# Nanobody substitutions at an arginine-bearing loop of a secreted protein

An arginine projects from a loop of the target, a secreted protein, offering a binder both a positive charge and a long side chain to lie against. The site also includes a second arginine, a pair of valines and several aromatic residues. The binder is a nanobody (VHH).

Target sequence, possibly a single domain of the protein: MTRALFVGGVVDNSEMDLDDMPPPMHYPANTGAGRPRYRLHQIGERADGSVAYAVYGAPELADEEIQRVAEERGYARRFCASPEVPR

Starting nanobody: QWQLVESGGGLVQAGGSLRLSCTASGRIDDSYDFGWYRQTAGNEREWVAYIFGDDGALYADSVKGRFTISRDNAKNTVYLQMNSLKPEDTAVYYCAARDYDDDSSTFTLEPLSWGQGTPVTVSS

Here is the predicted structure of the unmutated complex.
């Protein structure tokens, strides 16, 4: 239902469906090592309040860069959703 | 130092299947991610599939639905099952590992097995 969208790192610009709700704060959710592979940067909410997508950014990227890339890739427009800060 | 050895490549007809193997010299566990990459002559190496420590898998759009990455930690082996092969899948395939442990800079680790790779040829 919710689409994970990856920015930066090895799997940059890739996508997958998430099974869990709400989107986990890291991907993978249970790394065990204490250092996340990807961090939840933003979610895209539809007009009805449902979550359409979740943007995961590589840990070395600044929030500003992740936002710029997500805007350049047009995620909000593609999913007809508005970016929101994850809770 | 870690070593990764790829195997399983060969010549196959379009529509056929191959399974690639990547065996690690060290113990693999959930702190390691793995990737399969491929390279054609005159082009840059292209990411194909990636598996996280928790077995979450991602695929390049060109192979989604046809390729499956998996791992068997007990055998220190990562697999790439390639089905419905097309001539454009012809390439040398490489396996690589990433280590995202605590304070070591895992993003600076180079893949351990970039040498020969395992060639795959898909004939039409």
């Amino acid at each position: 239902m919710t689409r994970a969208l990856f920015v930066g790192g090895v799997v940059d610009n890739s996508e997958m469906d998430l099974d869990d709700m709400p989107p986990p704060m890291h991907y993978p959710a249970n790394t065990g090592a204490g250092r996340p592979r990807y961090r939840l940067h933003q979610i895209g909410e539809r007009a009805d309040g449902s979550v359409a997508y979740a943007v995961y950014g590589a840990p070395e990227l600044a929030d500003e860069e992740i936002q710029r890339v997500a805007e350049e890739r047009g995620y909000a427009r593609r999913f007809c959703a508005s970016p929101e800060v994850p809770r | 130092q870690w070593q990764l050895v790829e195997s399983g490549g060969g010549l196959v007809q379009a529509g056929g299947s191959l399974r690639l193997s990547c065996t690690a010299s060290g113990r693999i566990d959930d702190s390691y991610d793995f990737g399969w990459y491929r390279q054609t002559a005159g082009n840059e190496r292209e990411w194909v599939a990636y598996i996280f420590g928790d077995d979450g898998a991602l695929y390049a759009d060109s192979v989604k639905g046809r390729f499956t990455i998996s791992r068997d930690n007990a055998k220190n082996t990562v697999y790439l099952q390639m089905n419905s092969l097309k001539p454009e899948d012809t390439a040398v395939y490489y396996c690589a590992a990433r280590d995202y442990d605590d304070d070591s800079s895992t993003f600076t680790l180079e893949p351990l097995s970039w040498g020969q790779g395992t060639p795959v040829t898909v004939s039409s």

All structures and binding outcomes here come from computation, not measurement. Numbering is sequential along each chain and follows no antibody scheme.

In the starting model, that arginine, target R37, meets all three complementarity-determining regions (CDRs) of the binder and forms a salt bridge with binder D33. Target V10 and V11 lie against binder W47, Y50, L58 and R98. Each design below is built on, and compared with, the best one so far, called the template. Substitutions are always in the binder.

## 1. D102W

D102, in CDR3, only grazes target R35. When introduced into this binder, D102W is predicted to impair binding. The variant cannot be placed on the target with confidence, so contacts do not explain the result. Trading a negative charge for a bulky indole may be unfavorable near an arginine. The starting design remains the template.

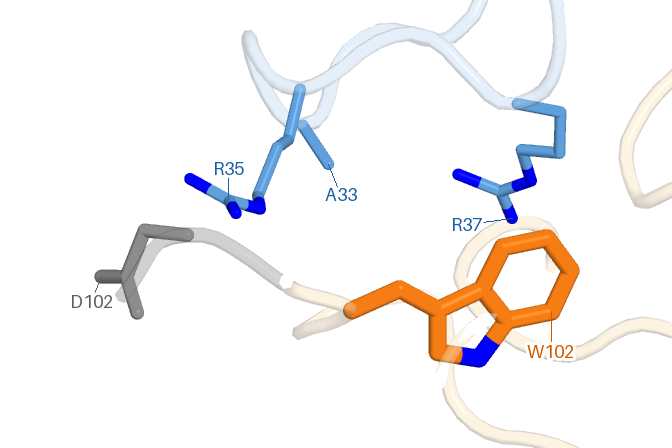
D102W laid onto the earlier design's pose, with the old side chain in gray, the new one in orange and target A33, R35 and R37 in blue. Dashes in these pictures mark polar contacts in a single prediction; the text counts only contacts that most of the models share.

## 2. D30S+F107D

D30, in CDR1, makes a backbone hydrogen bond with target R37, and F107, in CDR3, rests on target P59. If D30S+F107D is made, binding is expected to be better.

S30 has no persistent contact, and D107 only brushes target P36, P59 and E60. Elsewhere, binder Y37 gains packing against target V10, binder Y100 reaches target P28, and binder D54 hydrogen-bonds to target Y27, while some contacts with target R37 and Y38 lapse. The gain may reflect a resettled interface, and neither substitution can be credited alone. Both are carried forward.

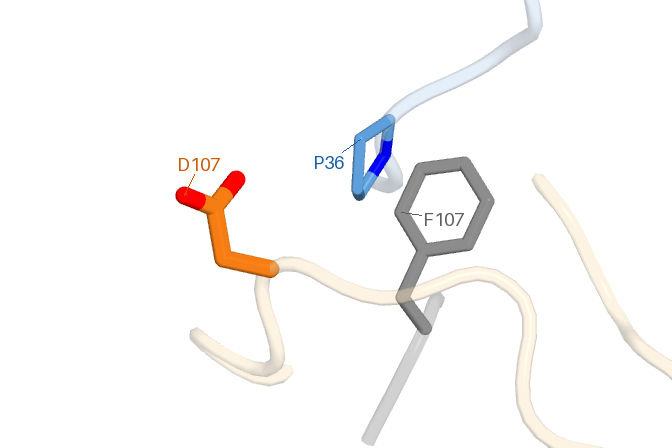
F107D beside target P36, with the old binder laid onto the new pose.

## 3. Y100H

Y100, in CDR3, lies against target P28, T31 and R37 and shares a backbone-to-backbone hydrogen bond with target R35. Given Y100H, the model would expect diminished binding. Histidine keeps target T31 and a backbone bond to R35 but loses P28 and R37, probably because its smaller, more polar ring covers less of the loop. The template retains Y100.

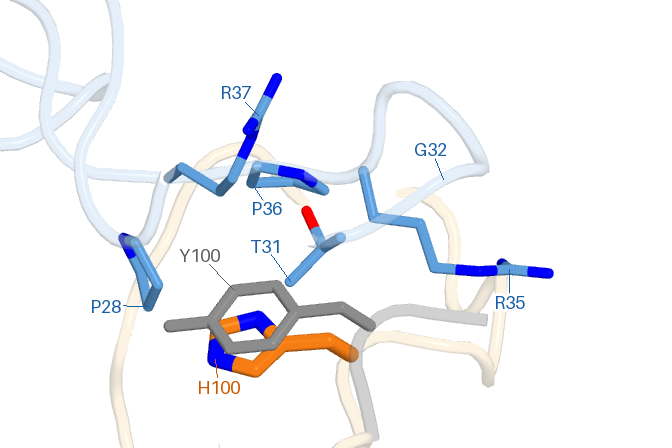
Y100H among target P28, T31, R35 and R37.

## 4. T106Y

T106, in CDR3, both hydrogen-bonds to target R35 and leans on it. Our model estimates that T106Y leaves binding about the same. The tyrosine makes only glancing contact with target R35 and P36, which suggests that the threonine's interactions contribute little in this template. The substitution is not kept.

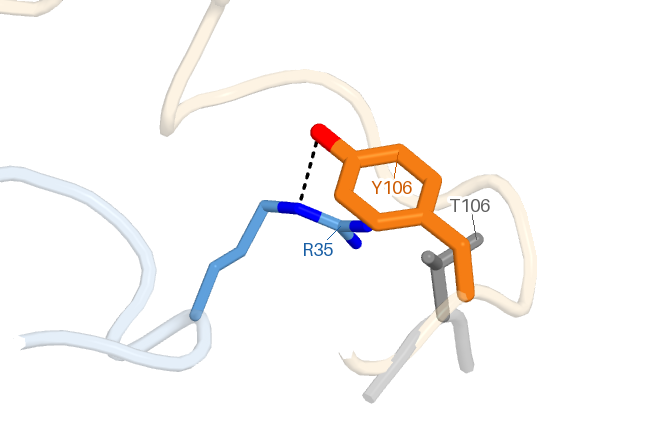
T106Y next to target R35.

## 5. R98W

In the current template, CDR3 residue R98 hydrogen-bonds to the backbone of target P36 and sits near the like charge of target R35. When introduced into this binder, R98W improves predicted binding.

The tryptophan settles against target V10 and the pose shifts. Binder S30 now engages target A33 and R37, and binder D54 meets target P28. In exchange, binder Y37 leaves target V10, and binder Y100 leaves target P28 and T31. Relief of charge repulsion and coverage of a nonpolar valine plausibly both help. This design becomes the template.

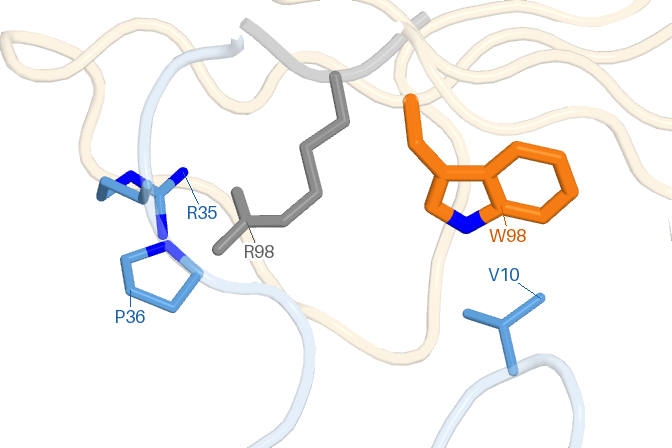
R98W with target V10, R35 and P36.

## 6. W98Y+L109N

Within CDR3, W98 covers target V10 and L109 touches target G9. If W98Y+L109N is made, modelled binding is likely to be comparable. Y98 still covers the valine and N109 hydrogen-bonds to target E60, while binder F52 loses target F6. Either aromatic ring may serve at position 98, although the two substitutions could be offsetting each other. Neither is adopted.

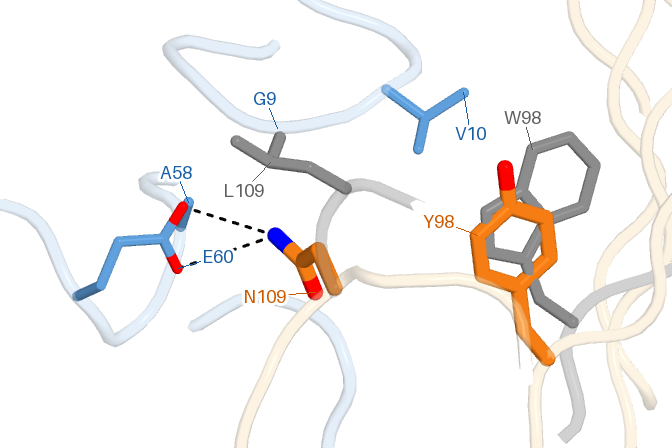
W98Y+L109N with target G9, V10, A58 and E60.

## 7. L58Y+Y100I

L58, in CDR2, nestles among target F6, V11, S14, E15 and M16. Y100 lies along target R37 and pairs with the backbone of target R35. Given L58Y+Y100I, the model would expect greatly diminished binding.

No reliable pose emerges. Tyrosine may be too large for the space at position 58, and branched isoleucine lacks a flat face to set against an arginine, but the two effects cannot be separated. The template stands.

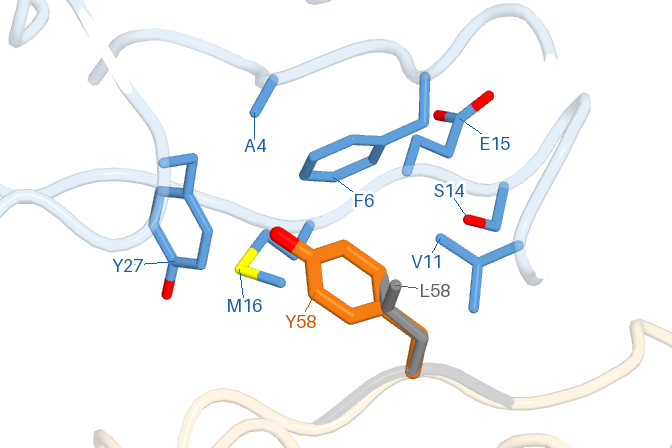
L58Y laid onto the earlier design's pose, near target F6, V11, S14, E15 and M16.

## 8. S30D+Y100N

S30D restores the starting residue at a position where serine now touches target A33 and hydrogen-bonds with target G32 and R37. Y100N replaces the ring lying on that same arginine. Our model estimates that the pair sharply diminishes binding.

The complex is too uncertain for contacts to be assigned. Because the starting design accommodates D30, loss of the ring is a reasonable suspect, though aspartate may also suit the shifted pose poorly. Both substitutions are dropped.

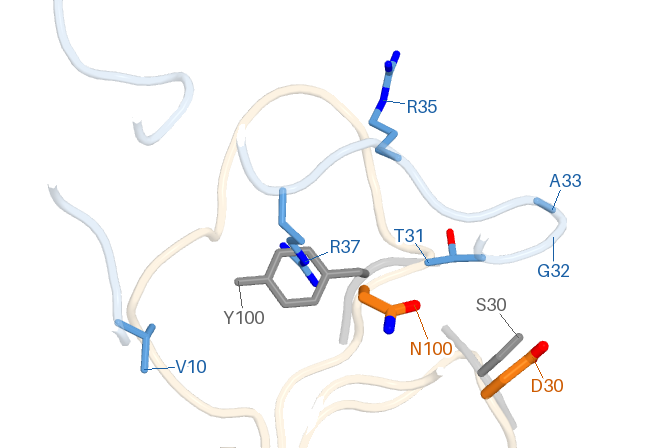
S30D+Y100N with target G32, A33, R35 and R37.

## 9. D55G

D55, in CDR2, has no lasting contact with the target. When introduced into this binder, D55G has essentially no effect on predicted binding. Glycine makes no lasting contact either, consistent with a position outside the interface. The template keeps D55.

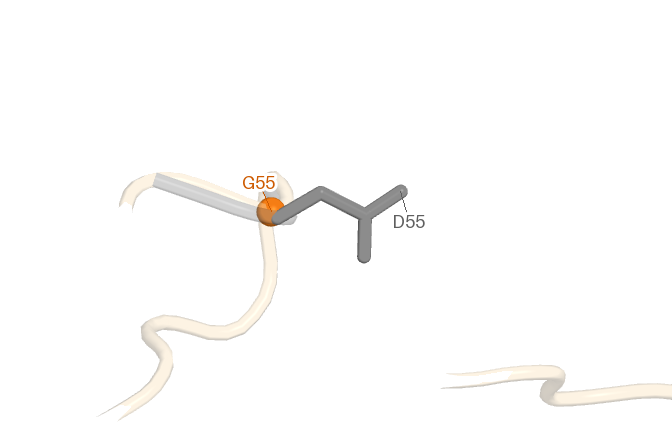
D55G, with no target residue near enough to be drawn.

## 10. T108G+L112D

Both positions are in CDR3, where T108 skims target V10 and L112 has no regular partner on the target. If T108G+L112D is made, binding is predicted to be better.

G108 likewise skims the valine, and D112 remains unengaged. The differences lie elsewhere: binder W47 gains target V10, and binder T106 forms a backbone hydrogen bond with target R35 as binder D99 and D102 lose their bonds to it. Binder K64 also moves away from the like charge of target R3. An indirect effect on CDR3 shape is plausible, but cannot be assigned to either substitution. Both enter the template.

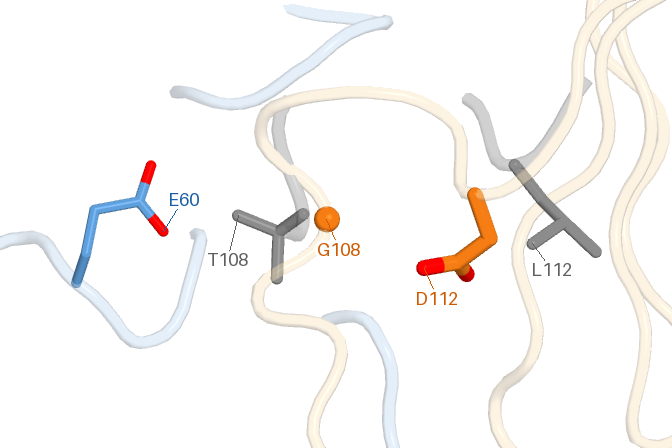
T108G+L112D with target E60.

## 11. D107T

D107, in CDR3, is in marginal contact with target E60. Given D107T, the model would expect roughly unaltered binding. Threonine finds no stable partner, and the result suggests that any repulsion between the two acidic residues is minor. D107 stays.

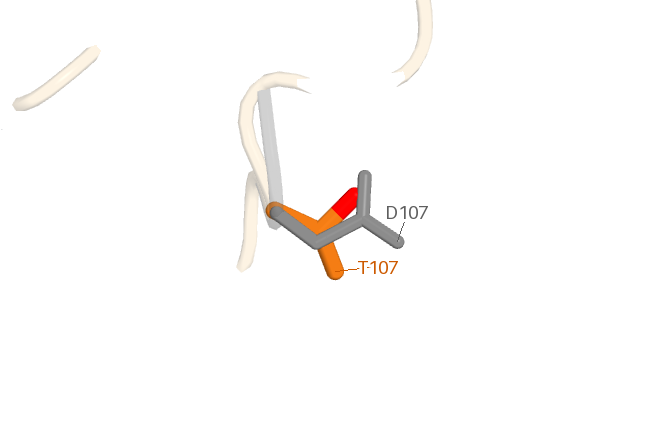
D107T, with no target residue within drawing distance.

## 12. Y100D

Y100 now lies against both target R35 and R37, still bonded to the backbone of R35. Our model estimates that Y100D severely diminishes binding.

Aspartate only brushes target A33, G34 and R35, and binder S30 loses its hold on target G32, A33 and R37. Binder D33, Y50 and W98 pick up contacts with target R35, evidently without compensating. Taken with the histidine result, this suggests that position 100 needs a large aromatic face more than a complementary charge. The template is unchanged.

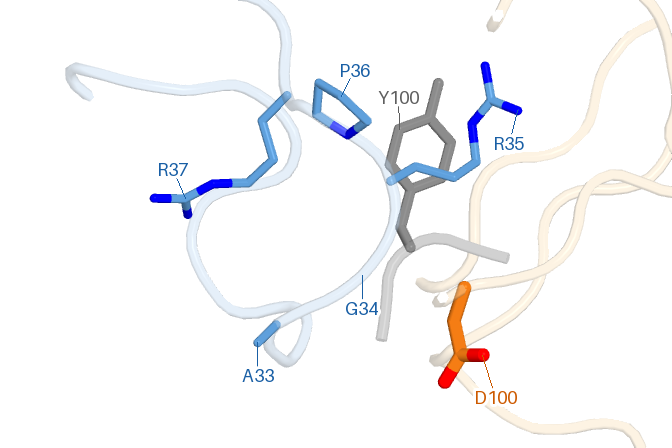
Y100D beside target A33, G34, R35, P36 and R37.

## 13. Y50R+G53K

In CDR2, Y50 covers target V10 and V11, and G53 lies at the edge of contact with target R37. When introduced into this binder, Y50R+G53K is predicted to impair binding greatly. The model finds no dependable placement. Arginine may be a poor partner for the valines, and lysine would add bulk and positive charge near target R37, so either could be responsible. Neither is retained.

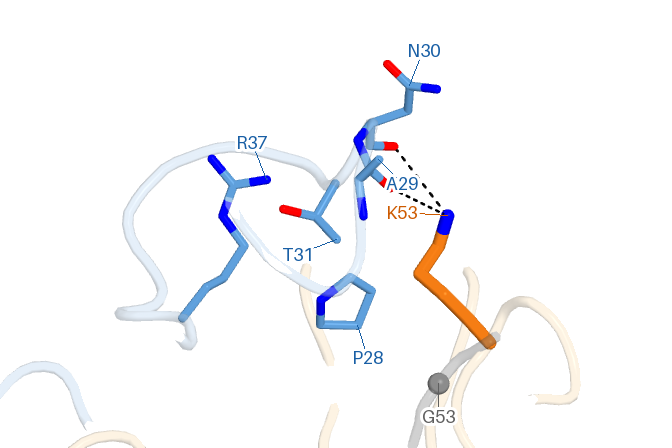
G53K near target P28, A29, N30, T31 and R37.

## 14. S31Y

S31, in CDR1, lightly touches target A33, G34 and R37. If S31Y is made, binding is expected to be poorer. The tyrosine reaches target T31 and G32, but neighboring binder S30 loses its packing against target A33. The larger side chain may disturb the close fit of CDR1 to this loop. The template keeps S31.

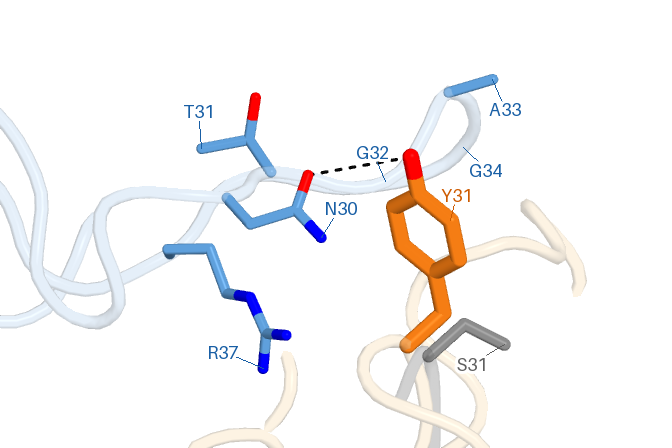
S31Y with target T31, G32, A33, G34 and R37.

## 15. D33Q+S105E

D33, in CDR1, lies against target R37 and forms a salt bridge with it, while S105, in CDR3, just reaches target R35. Given D33Q+S105E, the model would expect much weaker binding. There is no trustworthy pose to inspect. Neutral glutamine cannot preserve the salt bridge, which is the simplest explanation, although a cost from S105E is not excluded. The pair is set aside.

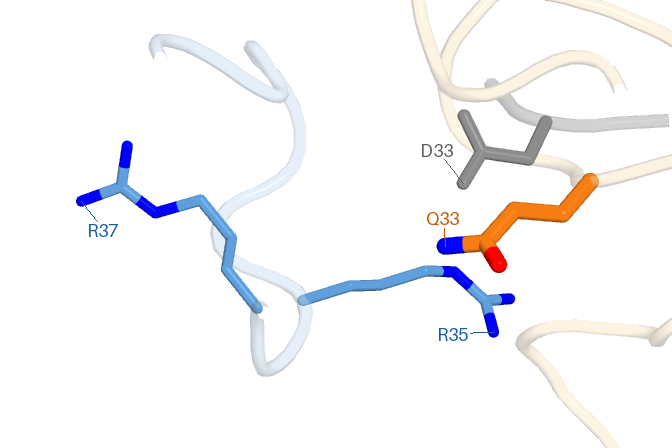
D33Q with target R35 and R37.

## 16. F52L

F52, in CDR2, is surrounded by target F6, M16, Y27, P28, R37 and Y38. Our model estimates that F52L strongly diminishes binding. The variant's position on the target is unresolved. Leucine is also hydrophobic, so this largely nonpolar pocket probably depends on the size and flatness of the ring. F52 remains in the template.

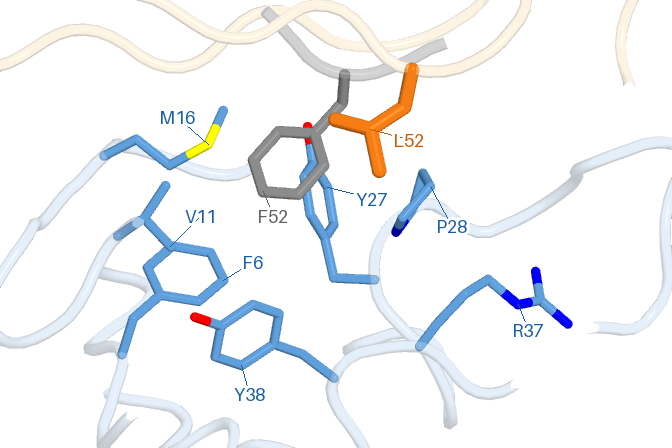
F52L among target F6, M16, Y27, P28, R37 and Y38.

## 17. L58T

L58 contacts target F6 and V11 and the strand formed by target S14, E15 and M16. When introduced into this binder, L58T improves computed binding.

Threonine stays against target V11 and S14 and adds hydrogen bonds to S14 and the backbone of E15. Binder framework residue W47 also gains contact with target S14. A small side chain with a hydroxyl appears to satisfy polar groups on the strand that leucine can only cover. L58T is carried forward.

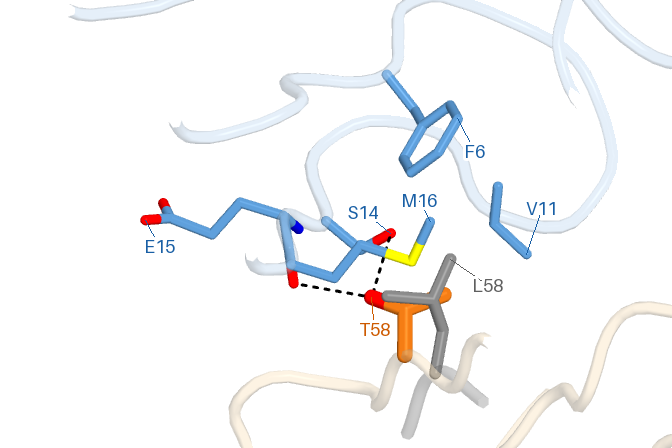
L58T with target F6, V11, S14, E15 and M16.

## The final design and what the target favors

Design 17 is the best overall, carrying D30S+L58T+R98W+F107D+T108G+L112D. It is predicted to bind far better than the starting nanobody, and its interface is modelled with confidence, although binder K64 again lies near the like charge of target R3.

Final nanobody: QWQLVESGGGLVQAGGSLRLSCTASGRIDSSYDFGWYRQTAGNEREWVAYIFGDDGATYADSVKGRFTISRDNAKNTVYLQMNSLKPEDTAVYYCAAWDYDDDSSTDGLEPDSWGQGTPVTVSS

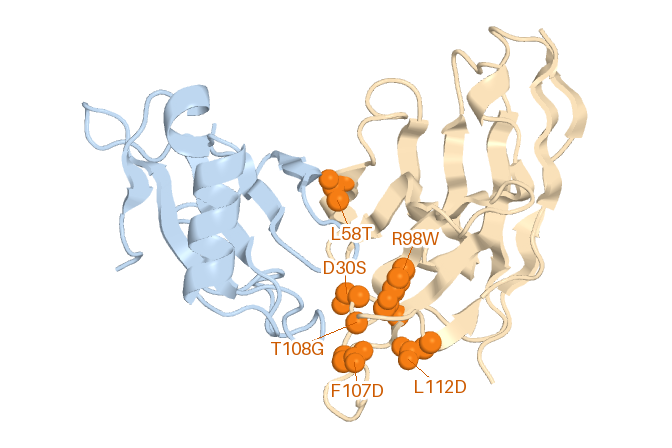
The whole final complex, with the target in pale blue, the binder in pale orange and side chains that differ from the start as orange spheres.

The predictions favor an aromatic core on the binder: F52 in the pocket around target Y27 and Y38, Y100 against target R35 and R37, and W47, Y50 and W98 over the target's valines. Tyrosine may also serve at position 98. Around this core they favor compact polar residues, with D33 pairing with target R37, T58 bonding to the strand at target S14 and E15, and serines at positions 30 and 31 beside the target loop. Binder positions 55 and 106 tolerate the substitutions tried, and position 107 accepts aspartate or threonine.

The predictions disfavor shrinking or removing the rings at binder positions 52 and 100, and placing bulky aromatics at 31 or 102. Positive charge near the target's arginines and loss of the D33 salt bridge also appear best avoided, though that evidence rests largely on paired substitutions. Even beside those arginines, a negative charge is not predicted to replace a well-placed aromatic ring.